The starting design was a nanobody modelled against a type II toxin-antitoxin system RelE/ParE family toxin, with its CDR3 along a target strand and its framework against a neighbouring loop. Structures and binding effects throughout are computational predictions, not measurements.

Target sequence: MRLFMFTSQAKDDLHAFAGDEAGSKLPSKYAPWGLTGTLGSRESPPHKFPRKAIEQAISTDGFQLWRMKSKG

Starting design, numbered sequentially rather than by an antibody scheme: DVQLVESGGGLVHPGGSLRLSCAASGRTSDIPLMGWFRQAPGKDREFVAAIRLSSDNTYYADSVQGRFTISRDNDKNSVYLQMNSLKPEDTAVYYCAAADPSETQHLLYFPDYWGRGTQVTVSS

Predicted structure:
Amino acid sequence: MRLFMFTSQAKDDLHAFAGDEAGSKLPSKYAPWGLTGTLGSRESPPHKFPRKAIEQAISTDGFQLWRMKSKG
Amino acid sequence: DVQLVESGGGLVHPGGSLRLSCAASGRTSDIPLMGWFRQAPGKDREFVAAIRLSSDNTYYADSVQGRFTISRDNDKNSVYLQMNSLKPEDTAVYYCAAADPSETQHLLYFPDYWGRGTQVTVSS
């Protein structure tokens, strides 16, 4: 499954994986979304996030959000 | 606010085992997701494992799948990471992390609270 990567232009440090290039199922609460890249079916996600869990979330919810911002 | 305290780190030989613990305190009844990240010197922080506290669904990085097991106490917001078959590349500071329930229910890796970290060293 090819993954499409997005970054929210409205909420700082908020990112998403989606199943389509248009990001048609991304939550409107954090729109607009900018496409930042793609991952082919054998490419590893950033920070070693588990591809299987991401694909399951896309299948169930249409997207998987992620964030790595630390308070400290 | 949530405070996270890790314990159980140490020095172990390759092939050995360690059990990490993380105790959450403060406003803990609403935490939807807890997990573990690690950071080796000079490298980016990386995901290790997570558990969704509402469902007990578990998630693992590919590099630890089958070797590490995340679990939790039924009555407490404490999580554990059982680390078996340890390798030198597992050497890192391990951080407990928890998501803030007010952010979003769909974030798998959305740590808003971090522990201070516990050192794990795997050396022959």
């Amino acid at each position: 499954m090819r993954l499409f990567m997005f970054t929210s232009q409205a909420k700082d440090d908020l990112h998403a994986f989606a199943g389509d290039e248009a990001g048609s199922k991304l939550p409107s609460k954090y729109a607009p979304w900018g496409l930042t890249g793609t991952l082919g079916s054998r490419e590893s996600p950033p920070h070693k996030f588990p591809r299987k869990a991401i694909e399951q979330a896309i299948s169930t919810d249409g997207f998987q959000l992620w964030r790595m911002k630390s308070k400290g | 606010d949530v405070q996270l305290v890790e314990s159980g780190g140490g020095l172990v030989h390759p092939g050995g085992s360690l059990r990490l613990s993380c105790a959450a305190s403060g406003r803990t009844s609403d935490i939807p997701l807890m997990g573990w990240f690690r950071q080796a010197p000079g490298k980016d922080r990386e995901f290790v494992a997570a558990i969704r506290l509402s469902s007990d669904n578990t998630y693992y990085a590919d590099s630890v799948q089958g070797r590490f097991t995340i679990s939790r106490d039924n009555d407490k917001n404490s999580v554990y990471l059982q680390m078996n078959s340890l390798k030198p590349e597992d050497t890192a500071v391990y951080y407990c992390a928890a998501a803030d329930p007010s952010e979003t229910q769909h974030l798998l890796y959305f740590p808003d609270y971090w522990g201070r970290g516990t050192q794990v060293t795997v050396s022959s």

The binder's framework residues Phe37, Arg45, Glu46 and Phe47 met the target's His47 to Pro50 loop, while Phe37 and Trp114 rested on the target's Met68. CDR2 contributed Tyr59, against the target's helical Ala53. In CDR3, His106 to Leu108 lay along the target from Asp61 to Trp66, Tyr109 touched the target's Phe49, and Glu103 paired with the target's Lys11 and Arg67.

In the first trial, S55N yielded a binder predicted to grip the target as firmly as the starting design. Neither serine nor asparagine at this CDR2 position made lasting contact with the target, and the start remained the incumbent.

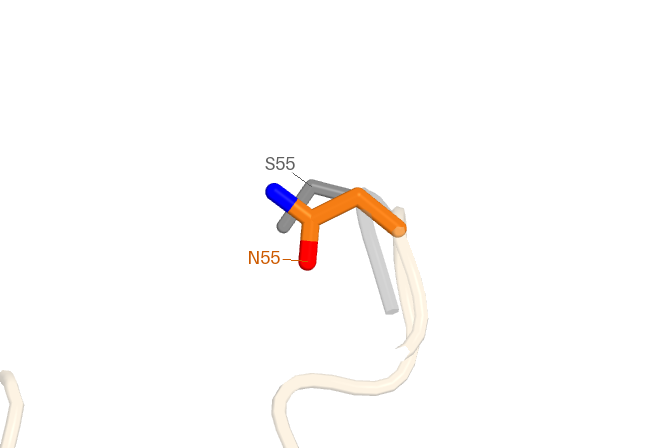
S55N, with no target residue near enough to draw; close-ups show old side chains in gray, new ones in orange and target residues in blue. Each close-up shows one of several predicted models, with close polar atoms joined by dashes; only those that persist from model to model count as bonds in the text.

The model said E103Q left the interface intact. Neutralizing this CDR3 glutamate removed its salt bridges to the target's Lys11 and Arg67, which suggested that they contributed little. The edit was not kept.

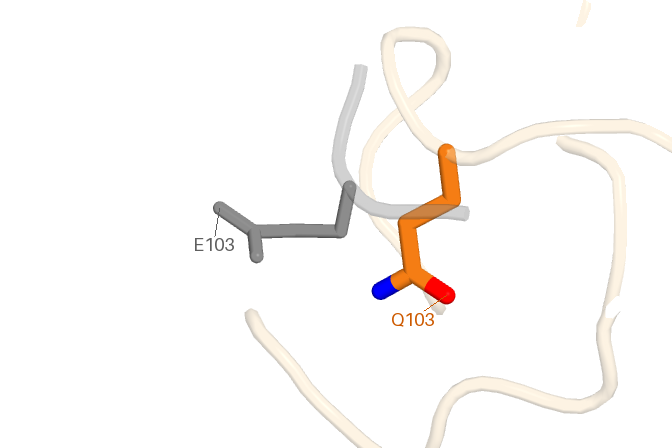
E103Q, with the old binder overlaid on the new pose and no target residue near enough to draw.

Versus the incumbent, the L108T variant was probably the weaker binder. The binder's Leu108 had rested against the target's Gln64. With the shorter, beta-branched threonine, no reliable pose emerged, so the cause could not be traced.

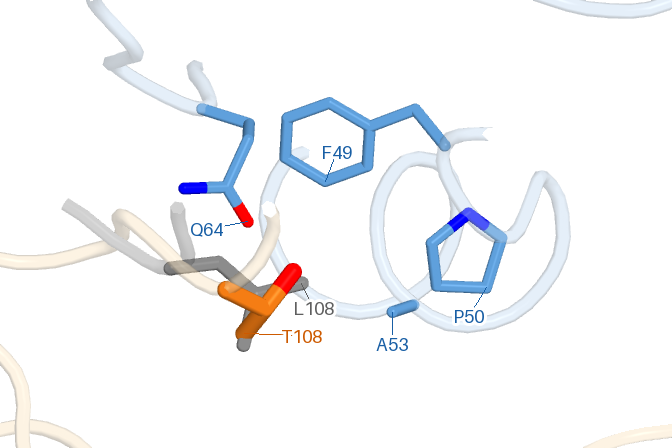
L108T beside the target's Phe49, Pro50, Ala53 and Gln64.

Predicted binding after E103R+L108G was reduced. Arginine reversed a charge facing the target's Lys11 and Arg67, and glycine removed the side chain that had met its Gln64. Either could have hurt, and the pose was too uncertain to say more.

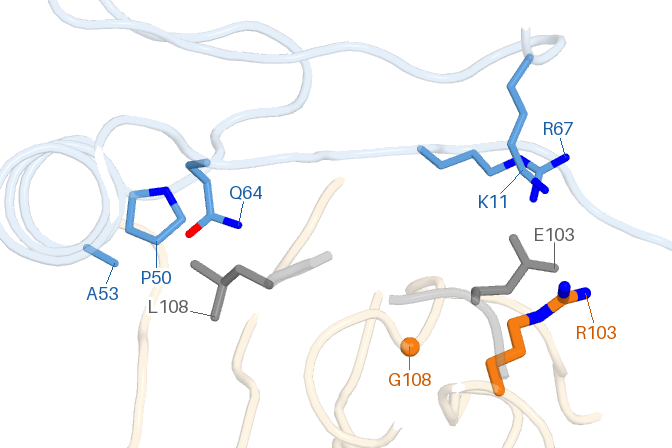
E103R+L108G overlaid on the earlier design's pose, near the target's Lys11, Gln64 and Arg67.

When H106R+Y109N was introduced, the modelled complex was about as tight as before. The binder's His106 had hydrogen-bonded to the target's Asp61 and Gln64 and leaned on its Phe63; arginine made a salt bridge to Asp61 instead. Asn109 lost the tyrosine's contact with the target's Phe49, while the binder's Asp44, Leu107 and Leu108 found new partners. Gains and losses may have cancelled, and the incumbent stayed.

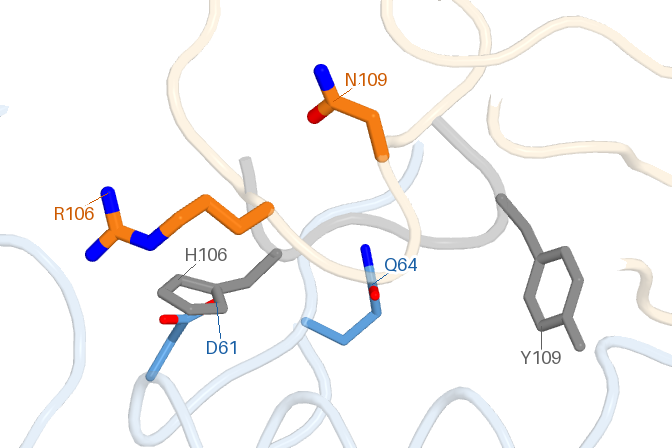
H106R+Y109N near the target's Asp61 and Gln64, with the old binder overlaid on the new pose.

P111F yielded a binder predicted to grip the target far more firmly than the incumbent. The CDR3 proline had only grazed the target's Arg67 and Lys69, whereas phenylalanine formed backbone-to-backbone hydrogen bonds with both. Proline lacks an amide hydrogen, so replacing it plausibly helped the loop pair with the target strand. The binder's Phe110 also gained contact with the target's Leu14 and Leu65, and Tyr109 with Gln64, although Tyr59, His106 and Leu108 gave up some packing. This variant became the incumbent.

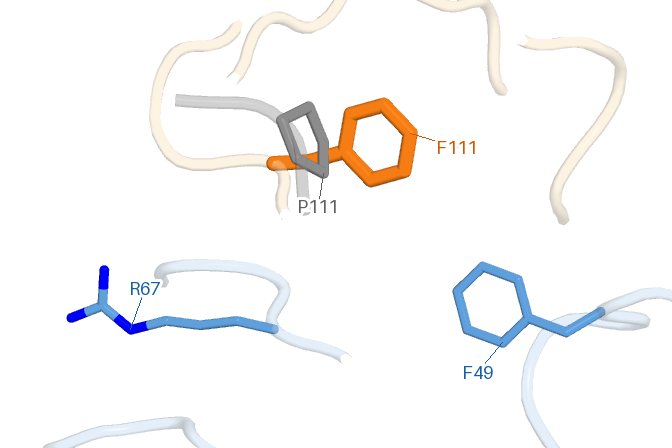
P111F beside the target's Phe49 and Arg67.

The model said F111Y+D112S left the interface about as strong. The binder's Tyr111 kept the backbone bond to the target's Arg67 but not to Lys69. Ser112 lost the aspartate's salt bridge to Arg67 and bonded through its backbone to the target's Lys71, which also paired with the binder's Asp100. These new contacts may have offset the losses, including some of Phe110's packing. Neither edit was kept.

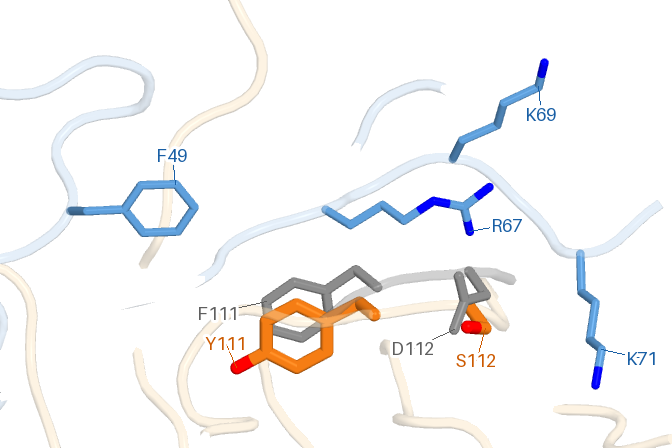
F111Y+D112S with the target's Phe49, Arg67, Lys69 and Lys71.

Against the incumbent, the L108D+F110L variant was probably the stronger binder. The binder's position 108 only brushed the target before and after. Leu110 kept the phenylalanine's hold on the target's Leu65, Trp66 and Arg67 but no longer reached Leu14, and the framework's Arg45 settled against the target's Met68. The contacts did not clearly explain the gain or assign it to either edit. Both were carried forward.

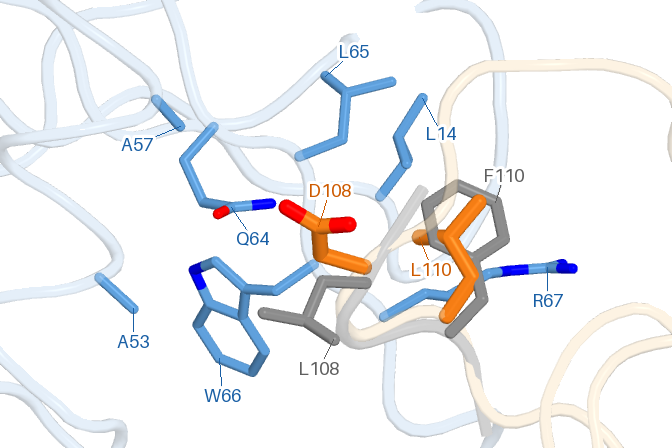
L108D+F110L along the target's Gln64 to Arg67, with Leu14 also drawn.

Predicted binding after F111E was sharply reduced, and no trustworthy pose remained. Glutamate could in principle have made the same backbone bonds to the target's Arg67 and Lys69, so an available amide was apparently not enough. The side chain seemed to matter too, with an acid a poor substitute for the ring.

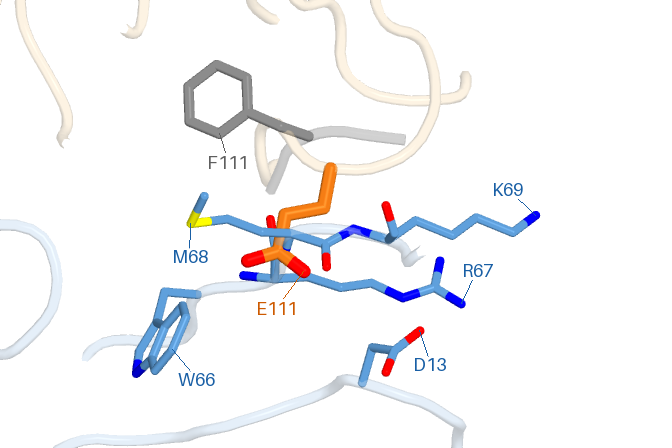
F111E overlaid on the earlier design's pose, near the target's Asp13 and Trp66 to Lys69.

When L110E was introduced, the modelled complex was weaker. The binder's Leu110 had covered the target's Leu65, Trp66 and Arg67, but glutamate merely skimmed Arg67. The binder's Leu107 picked up Leu65, apparently without making up for the lost nonpolar contact.

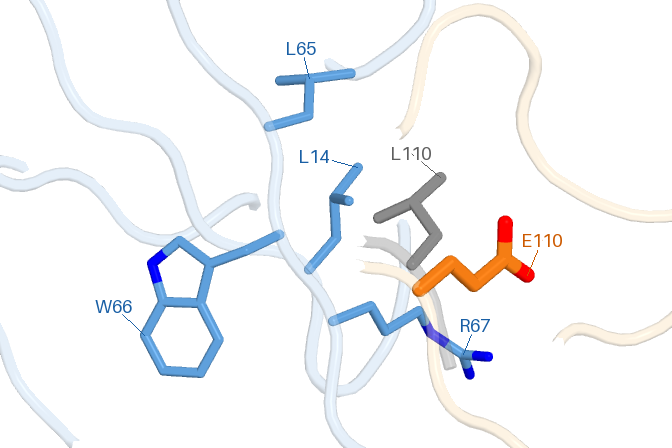
L110E with the target's Leu14, Leu65, Trp66 and Arg67.

L110K yielded a binder expected to grip the target less firmly than the incumbent. Lysine likewise let go of the target's Leu65 and Trp66 and scarcely met Arg67. Since opposite charges fared alike, lost hydrophobic packing was the likelier cause. Leu110 stayed.

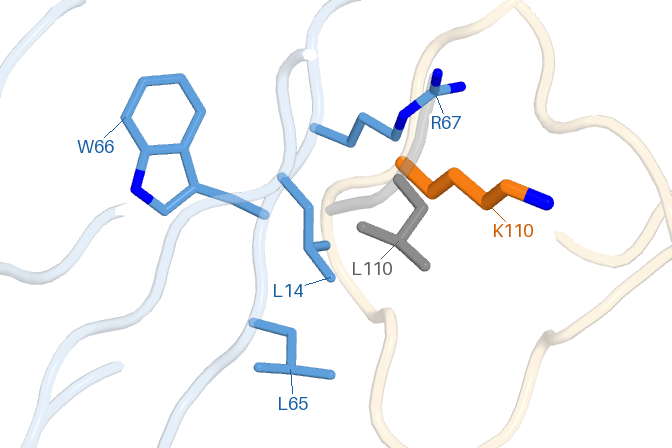
L110K with the target's Leu14, Leu65, Trp66 and Arg67.

The model said Y109V+L110F greatly weakened the interface. In the incumbent, Tyr109 lay against the target's Phe49, Pro50, Gln64 and Trp66 and bonded through its backbone to Arg67. Valine made only glancing contacts, and the restored Phe110 held just the target's Trp66. Losing the ring at 109 was a plausible cause, though the paired edits could not be separated.

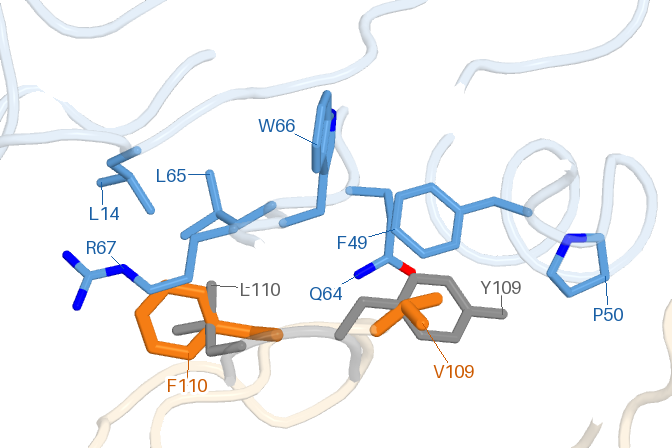
Y109V+L110F with the target's Phe49, Pro50 and Gln64 to Arg67.

Versus the incumbent, the Y109F variant was probably a much stronger binder. Phenylalanine kept the tyrosine's contacts, reached the target's Ala53 and added a backbone bond to its Leu65. Removing the hydroxyl may have let the ring sit better in this largely nonpolar site between loop, helix and strand. Elsewhere, the binder's Tyr59 regained the target's Ala53, Leu107 reached Thr60, and Phe111 met Phe49. The variant became the incumbent.

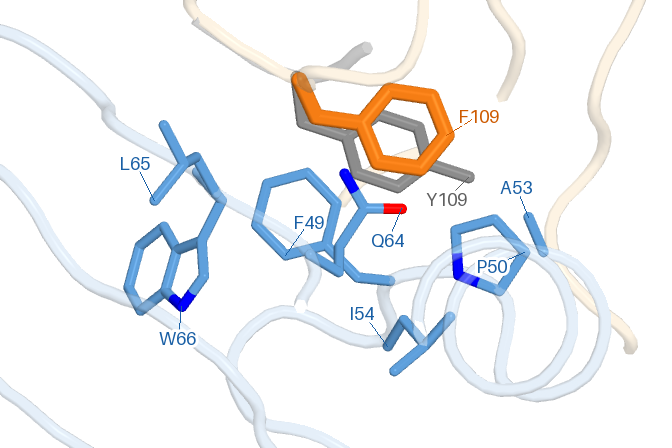
Y109F among the target's Phe49, Pro50, Ala53, Gln64 and Trp66.

Predicted binding after D112E was essentially unchanged. The longer acid kept the salt bridge to the target's Arg67 and added one to Lys69, but the binder's Glu103 lost Arg67 and its Phe111 left the target's Phe49. The exchange appeared even, and Asp112 stayed.

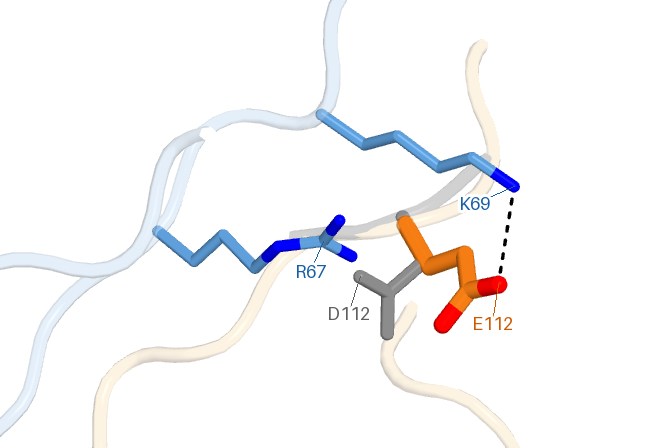
D112E beside the target's Arg67 and Lys69.

When L110E was introduced again, now alongside Phe109, the modelled complex was weaker than the incumbent's. This time the glutamate formed a salt bridge with the target's Arg67. It still abandoned Leu65 and Trp66, and the binder's Leu107 came off the target's Ala57 and Thr60. An ion pair apparently could not replace leucine's packing.

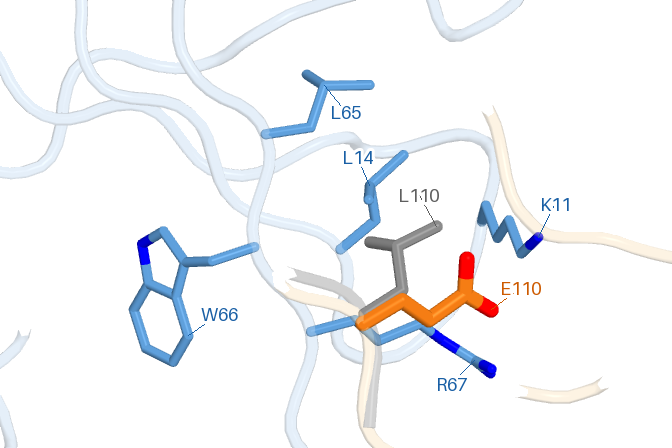
L110E with the target's Lys11, Leu14 and Leu65 to Arg67.

F111D yielded a binder predicted to grip the target far less firmly. The binder's Phe111 had combined backbone bonds to the target's Arg67 and Lys69 with packing on its Phe49, and aspartate left no dependable pose. As with glutamate, the nearby positive charges did not seem to make an acid welcome here.

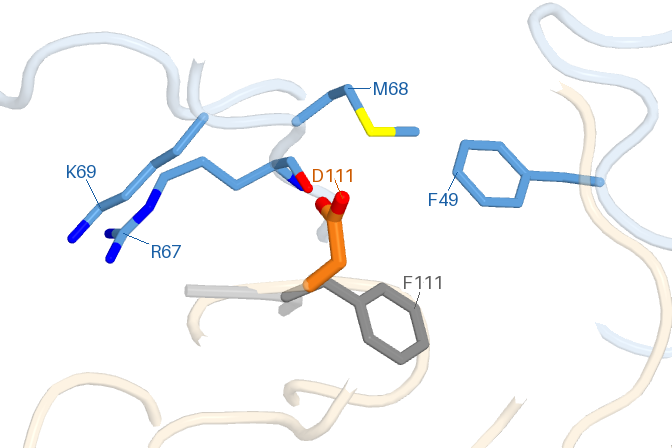
F111D overlaid on the earlier design's pose, near the target's Phe49, Arg67, Met68 and Lys69.

The model said D112T weakened the interface. Threonine lost the salt bridge to the target's Arg67, and the binder's adjacent Phe111 lost both its contact with the target's Phe49 and its backbone bond to Lys69. The acid may have helped anchor this end of CDR3. Serine had been tolerated earlier, but together with F111Y and new contacts to the target's Lys71.

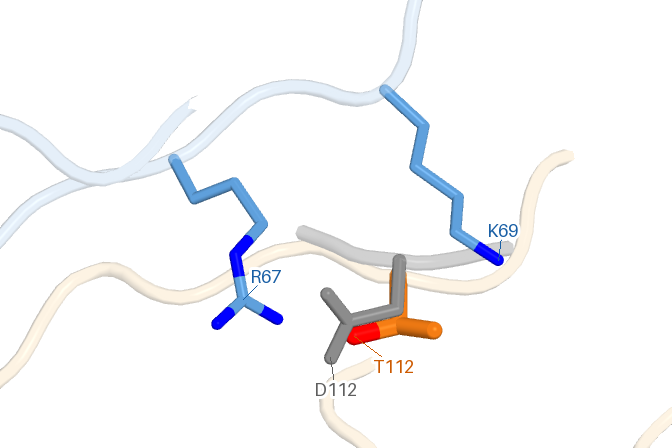
D112T beside the target's Arg67 and Lys69.

Against the incumbent, the D108L variant was probably a much weaker binder. The binder's Asp108 had come to rest on the target's Leu65, whereas leucine only brushed Gln64 and Leu65, and the binder's Leu107 lost the target's Ala57 and Thr60. This reversion isolated the value of aspartate in this background. It may have supported the loop's shape, though its direct contact hardly explained so large an effect.

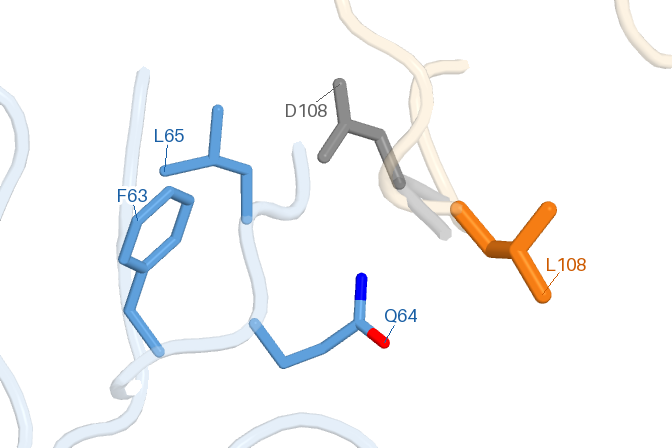
D108L beside the target's Phe63, Gln64 and Leu65.

The best design overall carried L108D+Y109F+F110L+P111F. It was predicted to bind far better than the start, with a confidently modelled interface.

Final design: DVQLVESGGGLVHPGGSLRLSCAASGRTSDIPLMGWFRQAPGKDREFVAAIRLSSDNTYYADSVQGRFTISRDNDKNSVYLQMNSLKPEDTAVYYCAAADPSETQHLDFLFDYWGRGTQVTVSS

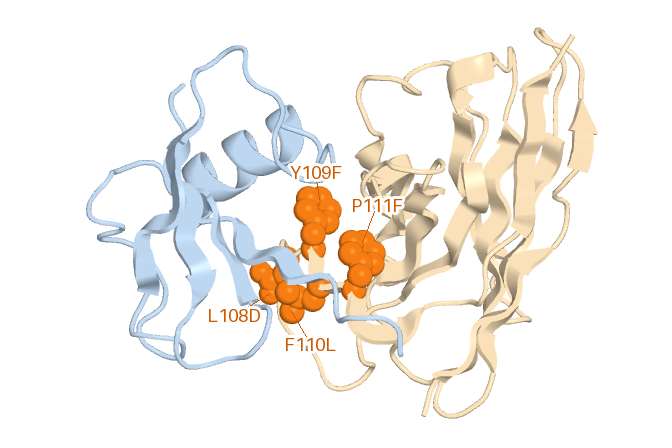
The final complex, with the target pale blue, the binder pale orange and side chains that differ from the start as orange spheres.

The predictions favored a CDR3 that paired backbone to backbone with the target's Leu65, Arg67 and Lys69, with binder positions 109 to 111 carrying the core of the interface. They favored phenylalanine over tyrosine at 109, facing the target's Phe49, Pro50, Ala53 and Trp66; a hydrophobic residue such as leucine at 110, over the target's Leu65 and Trp66; and an aromatic ring at 111, best supported for phenylalanine. On either side, they preferred aspartate at 108 and either acid at 112, the latter paired with the target's Arg67. The binder's Leu107 on the target helix and its framework contacts around the target's Phe49 and Met68 completed the site, though they were never edited, while neutral edits at binder positions 55 and 103 mattered little. The predictions argued against proline or an acid at 111, either charge at 110, threonine at 108 or 112, leucine at 108 in the final loop and, less certainly, valine at 109.